The target is a bacterial DUF433 domain-containing protein.

Target sequence: MTTIAVNAAGWSREERELIPADSPLAQYISVNPGRMSGEPCFRGTRVPVQTLFDHLASGDGLVAFLAGFPNVTREVAVGVIELASRGMLEGLRRL

Starting nanobody, numbered sequentially along the chain: QVQLVESGGGSAQPGGSLRLSCAVSGSSFSIFAMGWFRQAPGKQRELVARIFVDDGSTNYADSVKGRFTISRDNGWNTVYLQSNSLKPEDSAVYYCNVIVYNRSRRGYKNYWGQGTQVTVSS

Computed backbone of the complex, before any changes:
Amino acid sequence: MTTIAVNAAGWSREERELIPADSPLAQYISVNPGRMSGEPCFRGTRVPVQTLFDHLASGDGLVAFLAGFPNVTREVAVGVIELASRGMLEGLRRL
Amino acid sequence: QVQLVESGGGSAQPGGSLRLSCAVSGSSFSIFAMGWFRQAPGKQRELVARIFVDDGSTNYADSVKGRFTISRDNGWNTVYLQSNSLKPEDSAVYYCNVIVYNRSRRGYKNYWGQGTQVTVSS
Repeated sequence: MTTIAVNAAGWSREERELIPADSPLAQYISVNPGRMSGEPCFRGTRVPVQTLFDHLASGDGLVAFLAGFPNVTREVAVGVIELASRGMLEGLRRL
Repeated sequence: QVQLVESGGGSAQPGGSLRLSCAVSGSSFSIFAMGWFRQAPGKQRELVARIFVDDGSTNYADSVKGRFTISRDNGWNTVYLQSNSLKPEDSAVYYCNVIVYNRSRRGYKNYWGQGTQVTVSS
């Protein structure tokens, strides 16, 4: 039997989008190994989710982030902040 | 740790052109993106153009699309803004911006130049 190659559409090699479609993250975030080595980005953009939080942590703030990355809407940025907060706090509350 | 020096600003007539340059220097940095922002008196700083290092893709403000072009040298040591068909509303201080990724801190940091004035006669 010749080696059966899993075609490029096979689950591990063809899987481009890693965020499951039914995840609450899917409306905001994309993780694709073919884009920026899998850096989590705002869906439809090359803007790292990390840079939103770096703006908040540095004191530059949400307004400066949105001005610098106009392809990320305020609604999406706020949604990500809320999901991050909920995820962390829910995890801590179950300790 | 990263230093940015803008040049090429000045005065222009409406319809004229200016080419802005930004030299990037410093030690041990991994550039994620380069860009140009501008700020007119009484207004907030706004993105003009950005270029991403990994694939060379670009973003432009709607107000400059088709008139301004961001580019860079092969080594990513200089980023340029070719500003054509200038209008009085393009008058502003233009700032070079570089976003650096720091692997040890796993974070992104903005660096800004000192700014260069662009003035287009009304």

Everything said here about structure and binding comes from computed predictions, not measurements.

## Design 1

The binder's Tyr108, in CDR3, hydrogen-bonds to target Glu39, packs against Pro48, Gln50 and Thr51, and makes a backbone hydrogen bond to target Asp54. Binder Asn110 grazes target His55 and Asp60. What does Y108L+N110Y do?

Result: The pair is predicted to diminish binding. No reliable pose emerges. Losing the well-connected tyrosine may matter, but the edits cannot be separated.

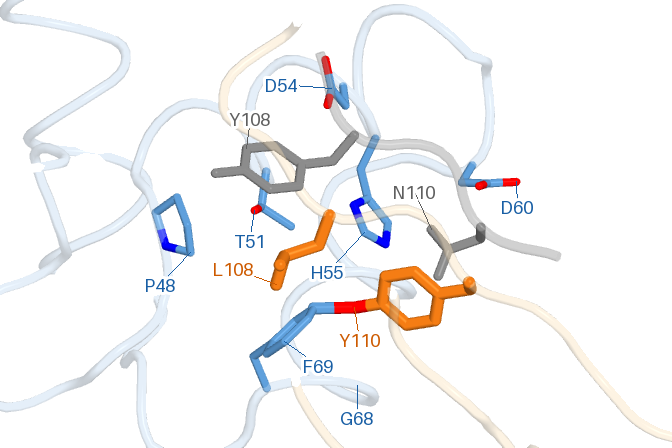
Y108L+N110Y near target Pro48, Thr51 and His55, with old side chains gray, new ones orange and target residues blue. Each close-up shows one of several predicted models, with close polar atoms joined by dashes; the text counts only contacts that most of the models share.

## Design 2

What if N110L alone replaces that lightly engaged asparagine?

Result: Predicted binding is weaker. The binder's placement is uncertain, leaving no contacts to explain why.

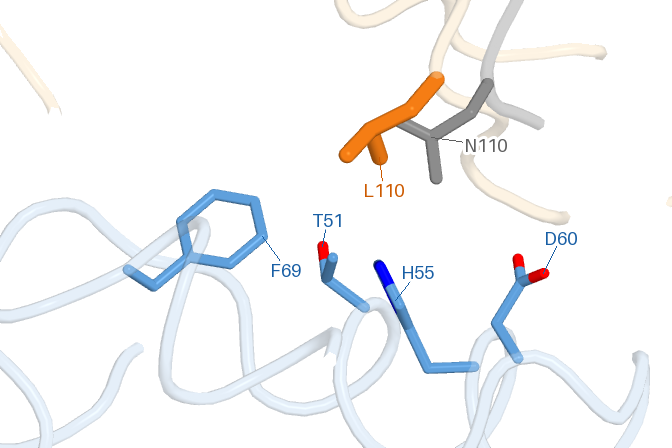
N110L near target Thr51, His55, Asp60 and Phe69.

## Design 3

In CDR2, binder Asp54 and Asp55 both form salt bridges with target Arg46. How does D54L+D55A fare?

Result: The calculation disfavors it and finds no dependable pose. Removing both negative charges probably deprives Arg46 of its partners.

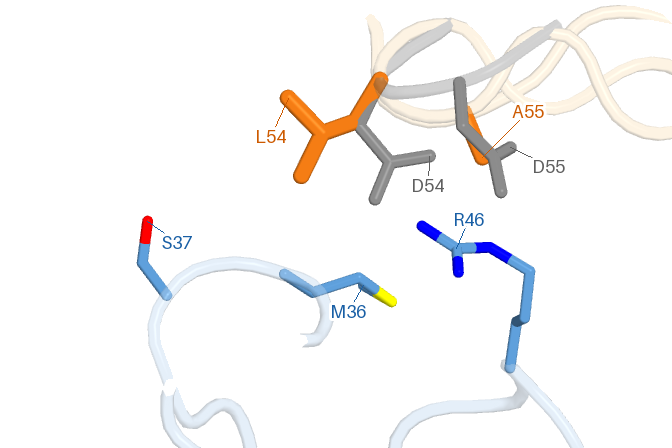
D54L+D55A, overlaid on the earlier pose, near target Met36, Ser37 and Arg46.

## Design 4

Binder Phe32, in CDR1, rests against target Met36 and Pro48, while Phe52, in CDR2, has no consistent contact. What follows from enlarging both with F32Y+F52W?

Result: This design is predicted to bind worse. Its docking is unresolved, and either edit could be responsible.

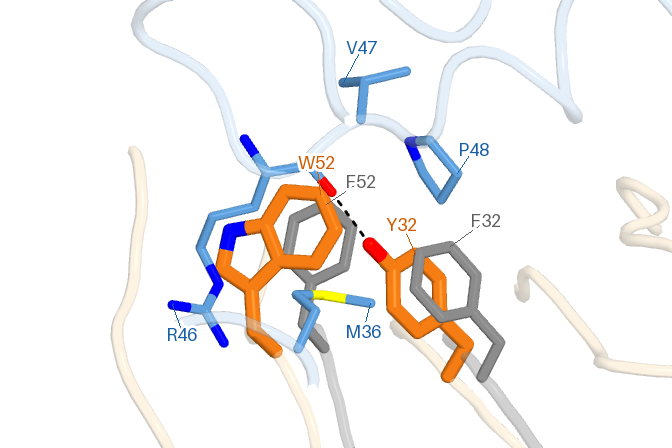
F32Y+F52W near target Met36, Arg46 and Pro48.

## Design 5

Binder Arg50, in CDR2, hydrogen-bonds to the backbone of target Gly68 and leans on Phe69. What happens when F32I+R50T shrinks both it and the ring beside target Met36?

Result: Predicted binding weakens, with no trustworthy pose. Threonine is probably too short to reach Gly68, though neither edit is isolated.

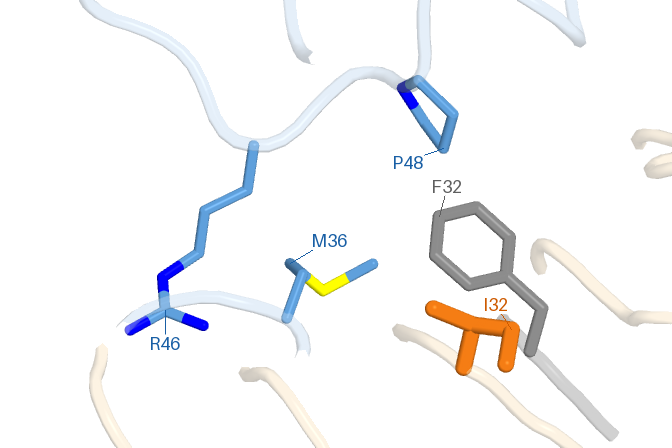
F32I near target Met36, Arg46 and Pro48.

## Design 6

Binder Asp55 packs and pairs its charge with target Arg46. What is the effect of D55R?

Result: The reversal is disfavored by the calculation. The pose is unreliable, but repulsion between two arginines is a likely cause.

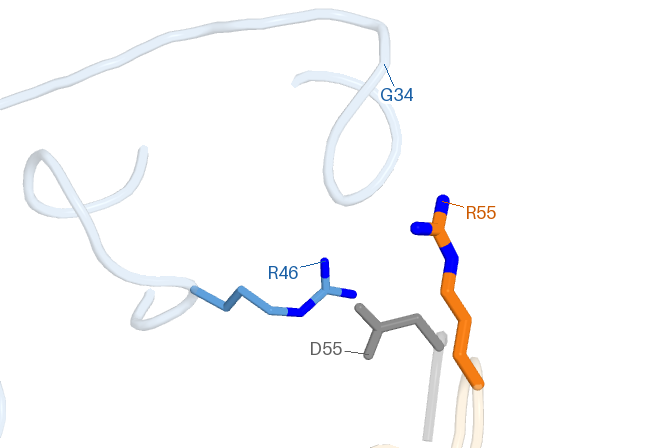
D55R near target Gly34 and Arg46.

## Design 7

Binder Arg106, in CDR3, only brushes target Gln50. Does R106N make a difference?

Result: It is predicted to diminish binding. The complex no longer settles, which so faint a contact does not explain.

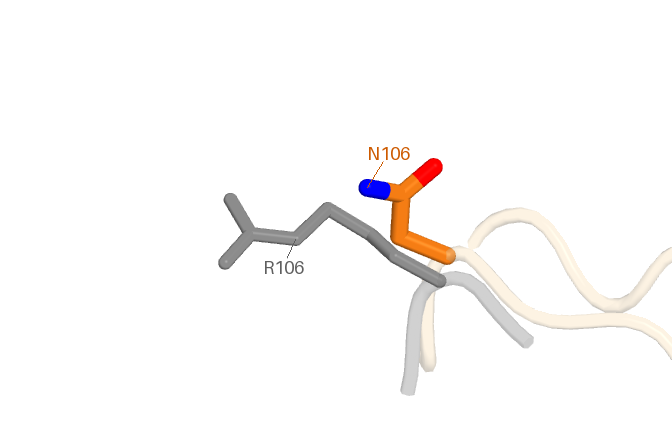
R106N, with no target residue close enough to draw.

## Design 8

Binder Tyr108 combines a hydrogen bond to target Glu39 with packing on Pro48, Gln50 and Thr51. How does the polar, flexible replacement Y108Q compare?

Result: The variant is predicted to bind worse and lacks a credible pose. Glutamine can hydrogen-bond, but presumably cannot replace the ring's broad surface.

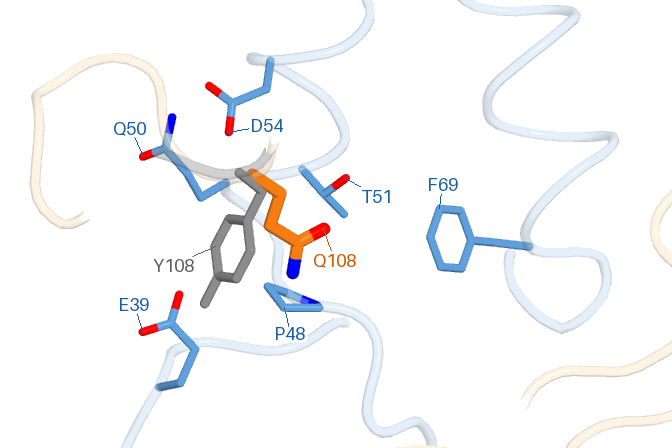
Y108Q, overlaid on the earlier pose, near target Glu39, Pro48, Gln50 and Thr51.

## Design 9

Binder Phe32 and Tyr108 both touch target Pro48. What if F32Y+Y108W makes each larger while keeping it aromatic?

Result: Predicted binding is weaker, and the placement is unclear. Tryptophan may fit poorly, but the two edits share the outcome.

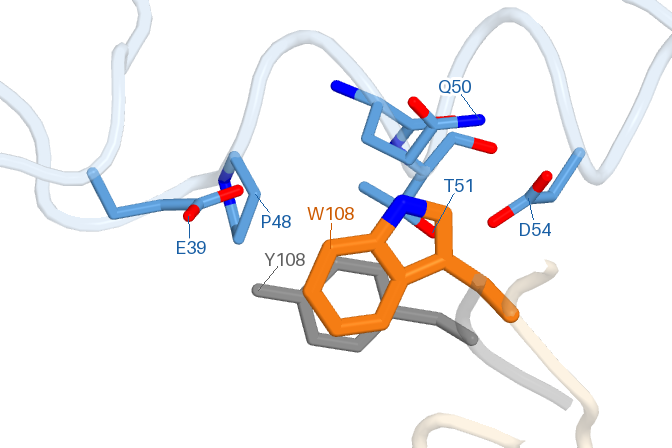
Y108W, overlaid on the earlier pose, near target Glu39, Pro48 and Thr51.

## Design 10

Binder Gly107, in CDR3, makes only glancing contact with target Gln50 and Asp54. What does adding a side chain through G107K do?

Result: The edit is predicted to boost binding, and this design replaces the start as the incumbent. Lys107 packs against target Asp54, and binder Arg106 gains a backbone hydrogen bond to target Gln50. Lysine plausibly suits its acidic neighbor, although no salt bridge appears, and replacing glycine may steady the loop.

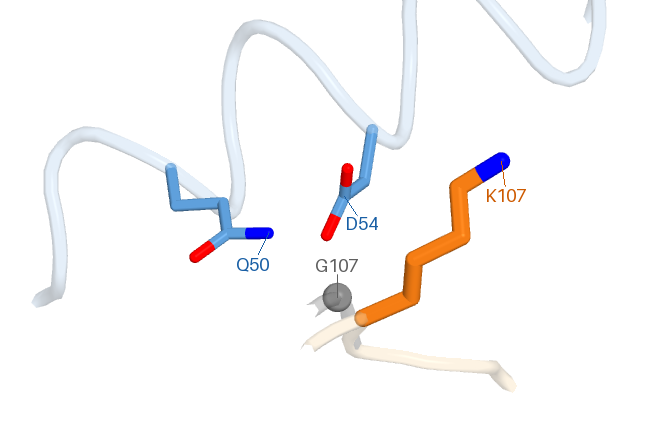
G107K near target Gln50 and Asp54.

## Design 11

In the incumbent, binder Tyr108 packs on target Pro48 and Gln50 and keeps its backbone bond to target Asp54. Binder Asn59, in CDR2, skims target Asn71. Where does N59T+Y108F lead?

Result: Predicted binding is far weaker, with no convincing pose. Tyr108 shows no bond to Glu39 in this incumbent, so the contacts do not implicate its lost hydroxyl, and N59T may contribute.

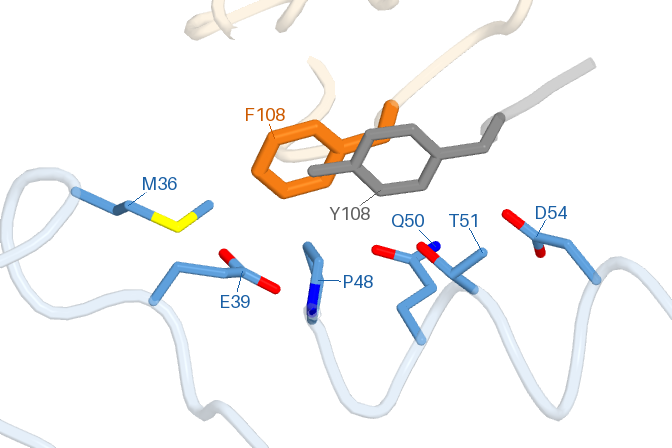
Y108F near target Glu39, Pro48, Gln50 and Asp54.

## Design 12

Binder Ile99, in CDR3, touches target Phe69, and binder Asn110 now hydrogen-bonds to target His55. What comes of I99F+N110L?

Result: The calculation favors the pair, which joins Lys107 in the new incumbent. Phe99 packs on target Pro48, Thr51 and Phe69, and Leu110 on target His55, Gly68 and Phe69. Binder Phe52 shifts from target Phe69 to Arg46, while binder Phe32 loses Pro48 and Phe69.

The new side chains probably cover this largely nonpolar patch more fully. Since N110L alone was disfavored earlier, its effect may depend on Phe99 or Lys107.

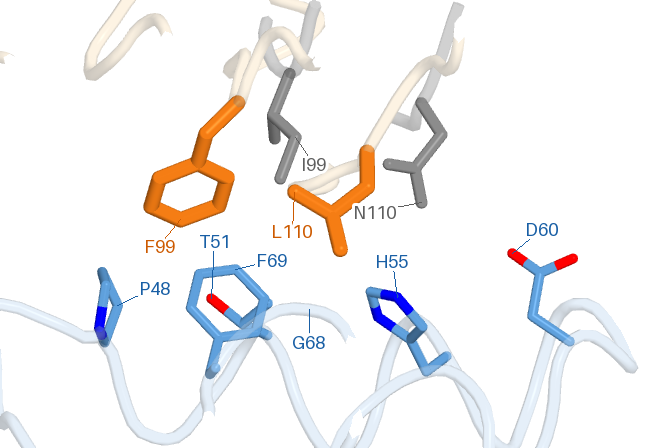
I99F+N110L near target Pro48, Thr51, His55, Gly68 and Phe69.

## Design 13

Binder Phe32 now lies against target Met36, and binder Phe52 against target Arg46. What does F32Y+F52Y, adding a hydroxyl to each, change?

Result: This design is predicted to bind better and becomes the incumbent. Both rings keep their partners, and the binder's framework Phe37 gains contact with target Pro70. No new hydrogen bond explains the gain. F32Y also appeared in two disfavored pairs, so it cannot be credited alone.

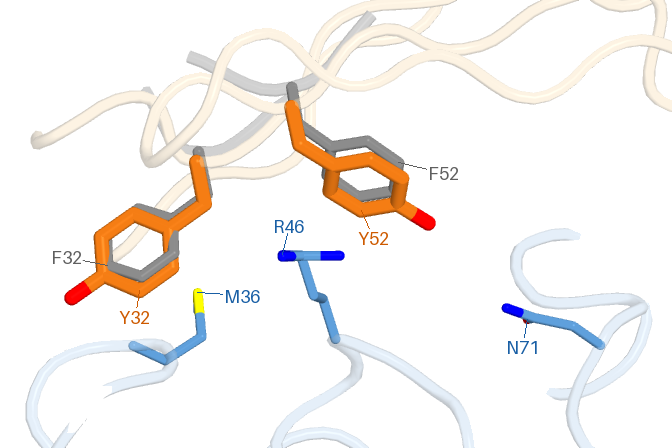
F32Y+F52Y near target Met36, Arg46 and Asn71.

## Design 14

Binder Arg50 still bonds to the backbone of target Gly68 and packs on Phe69. How much does R50Q matter?

Result: Predicted binding is about unchanged, so the incumbent keeps arginine. The glutamine makes no lasting contact, and binder Leu110 loses target His55. Apparently the rest of this interface can hold without those interactions.

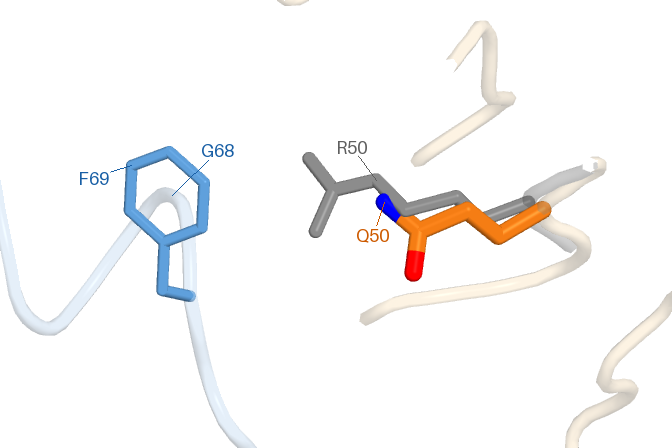
R50Q near target Gly68 and Phe69.

## Design 15

Binder Tyr32 packs on target Met36. What happens when Y32I trades the ring for a branched side chain?

Result: Predicted binding is stronger, and Ile32 enters the incumbent. It packs on the same Met36, perhaps fitting more snugly, though the contacts do not show why. Isoleucine here was disfavored earlier, but alongside R50T and in a different background.

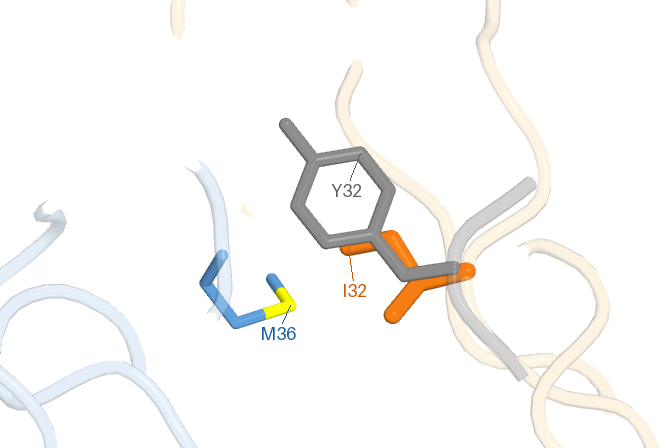
Y32I near target Met36.

## Design 16

Binder Arg106 hydrogen-bonds through its backbone to target Gln50. What does R106F do?

Result: The calculation finds little difference, and the incumbent stays. Phe106 keeps the bond, as expected for a backbone interaction. Still, the earlier R106N result cautions against assuming that any residue will serve.

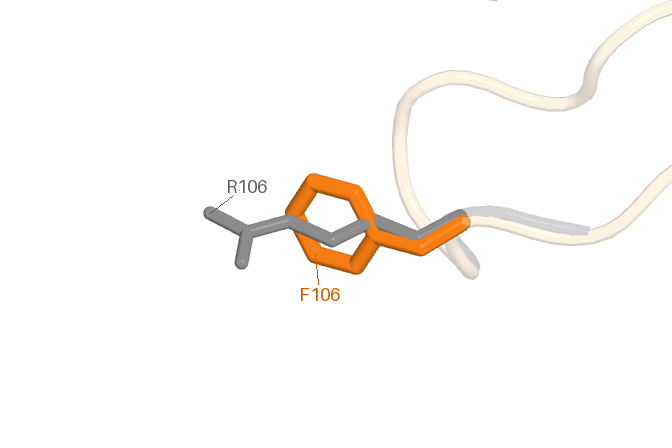
R106F, with no target residue close enough to draw.

## What the target wants

The best design is Design 15, carrying F32I+F52Y+I99F+G107K+N110L. It is predicted to bind far better than the start, with a confidently modelled interface.

Its sequence: QVQLVESGGGSAQPGGSLRLSCAVSGSSFSIIAMGWFRQAPGKQRELVARIYVDDGSTNYADSVKGRFTISRDNGWNTVYLQSNSLKPEDSAVYYCNVFVYNRSRRKYKLYWGQGTQVTVSS

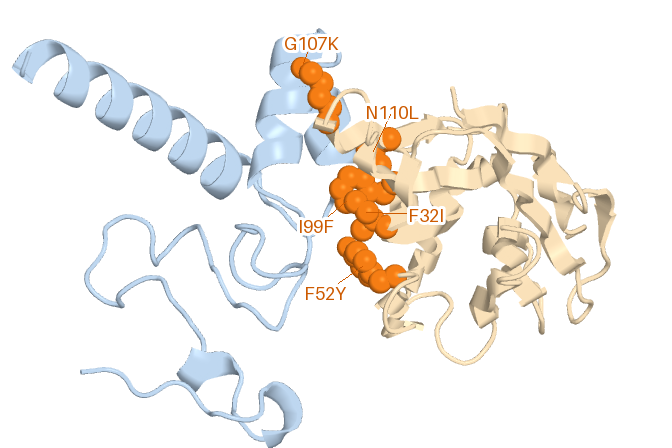
The final complex, with the target pale blue, the binder pale orange and side chains that differ from the start as orange spheres.

The predictions favor nonpolar coverage of target Pro48, Thr51, His55, Gly68 and Phe69, supplied by binder Phe99 and Leu110 together, with Tyr108 alongside. The binder's framework Phe37, Leu47 and Trp112 extend this over target Gly68 and Pro70. Against target Met36, isoleucine is preferred to tyrosine at binder position 32.

Around that patch, they favor complementary charges. Binder Asp54 and Asp55 pair with target Arg46, which binder Tyr52 also packs against. Binder Lys107 lies against target Asp54, and binder Lys109 forms a salt bridge with target Asp60. Binder positions 50 and 106 show some latitude in the improved designs, accepting glutamine and phenylalanine respectively.

The calculations argue against stripping the acidic pair or putting a positive charge opposite target Arg46. They also favor keeping binder Tyr108: every design replacing it is predicted to bind worse, although only Y108Q tests that position alone.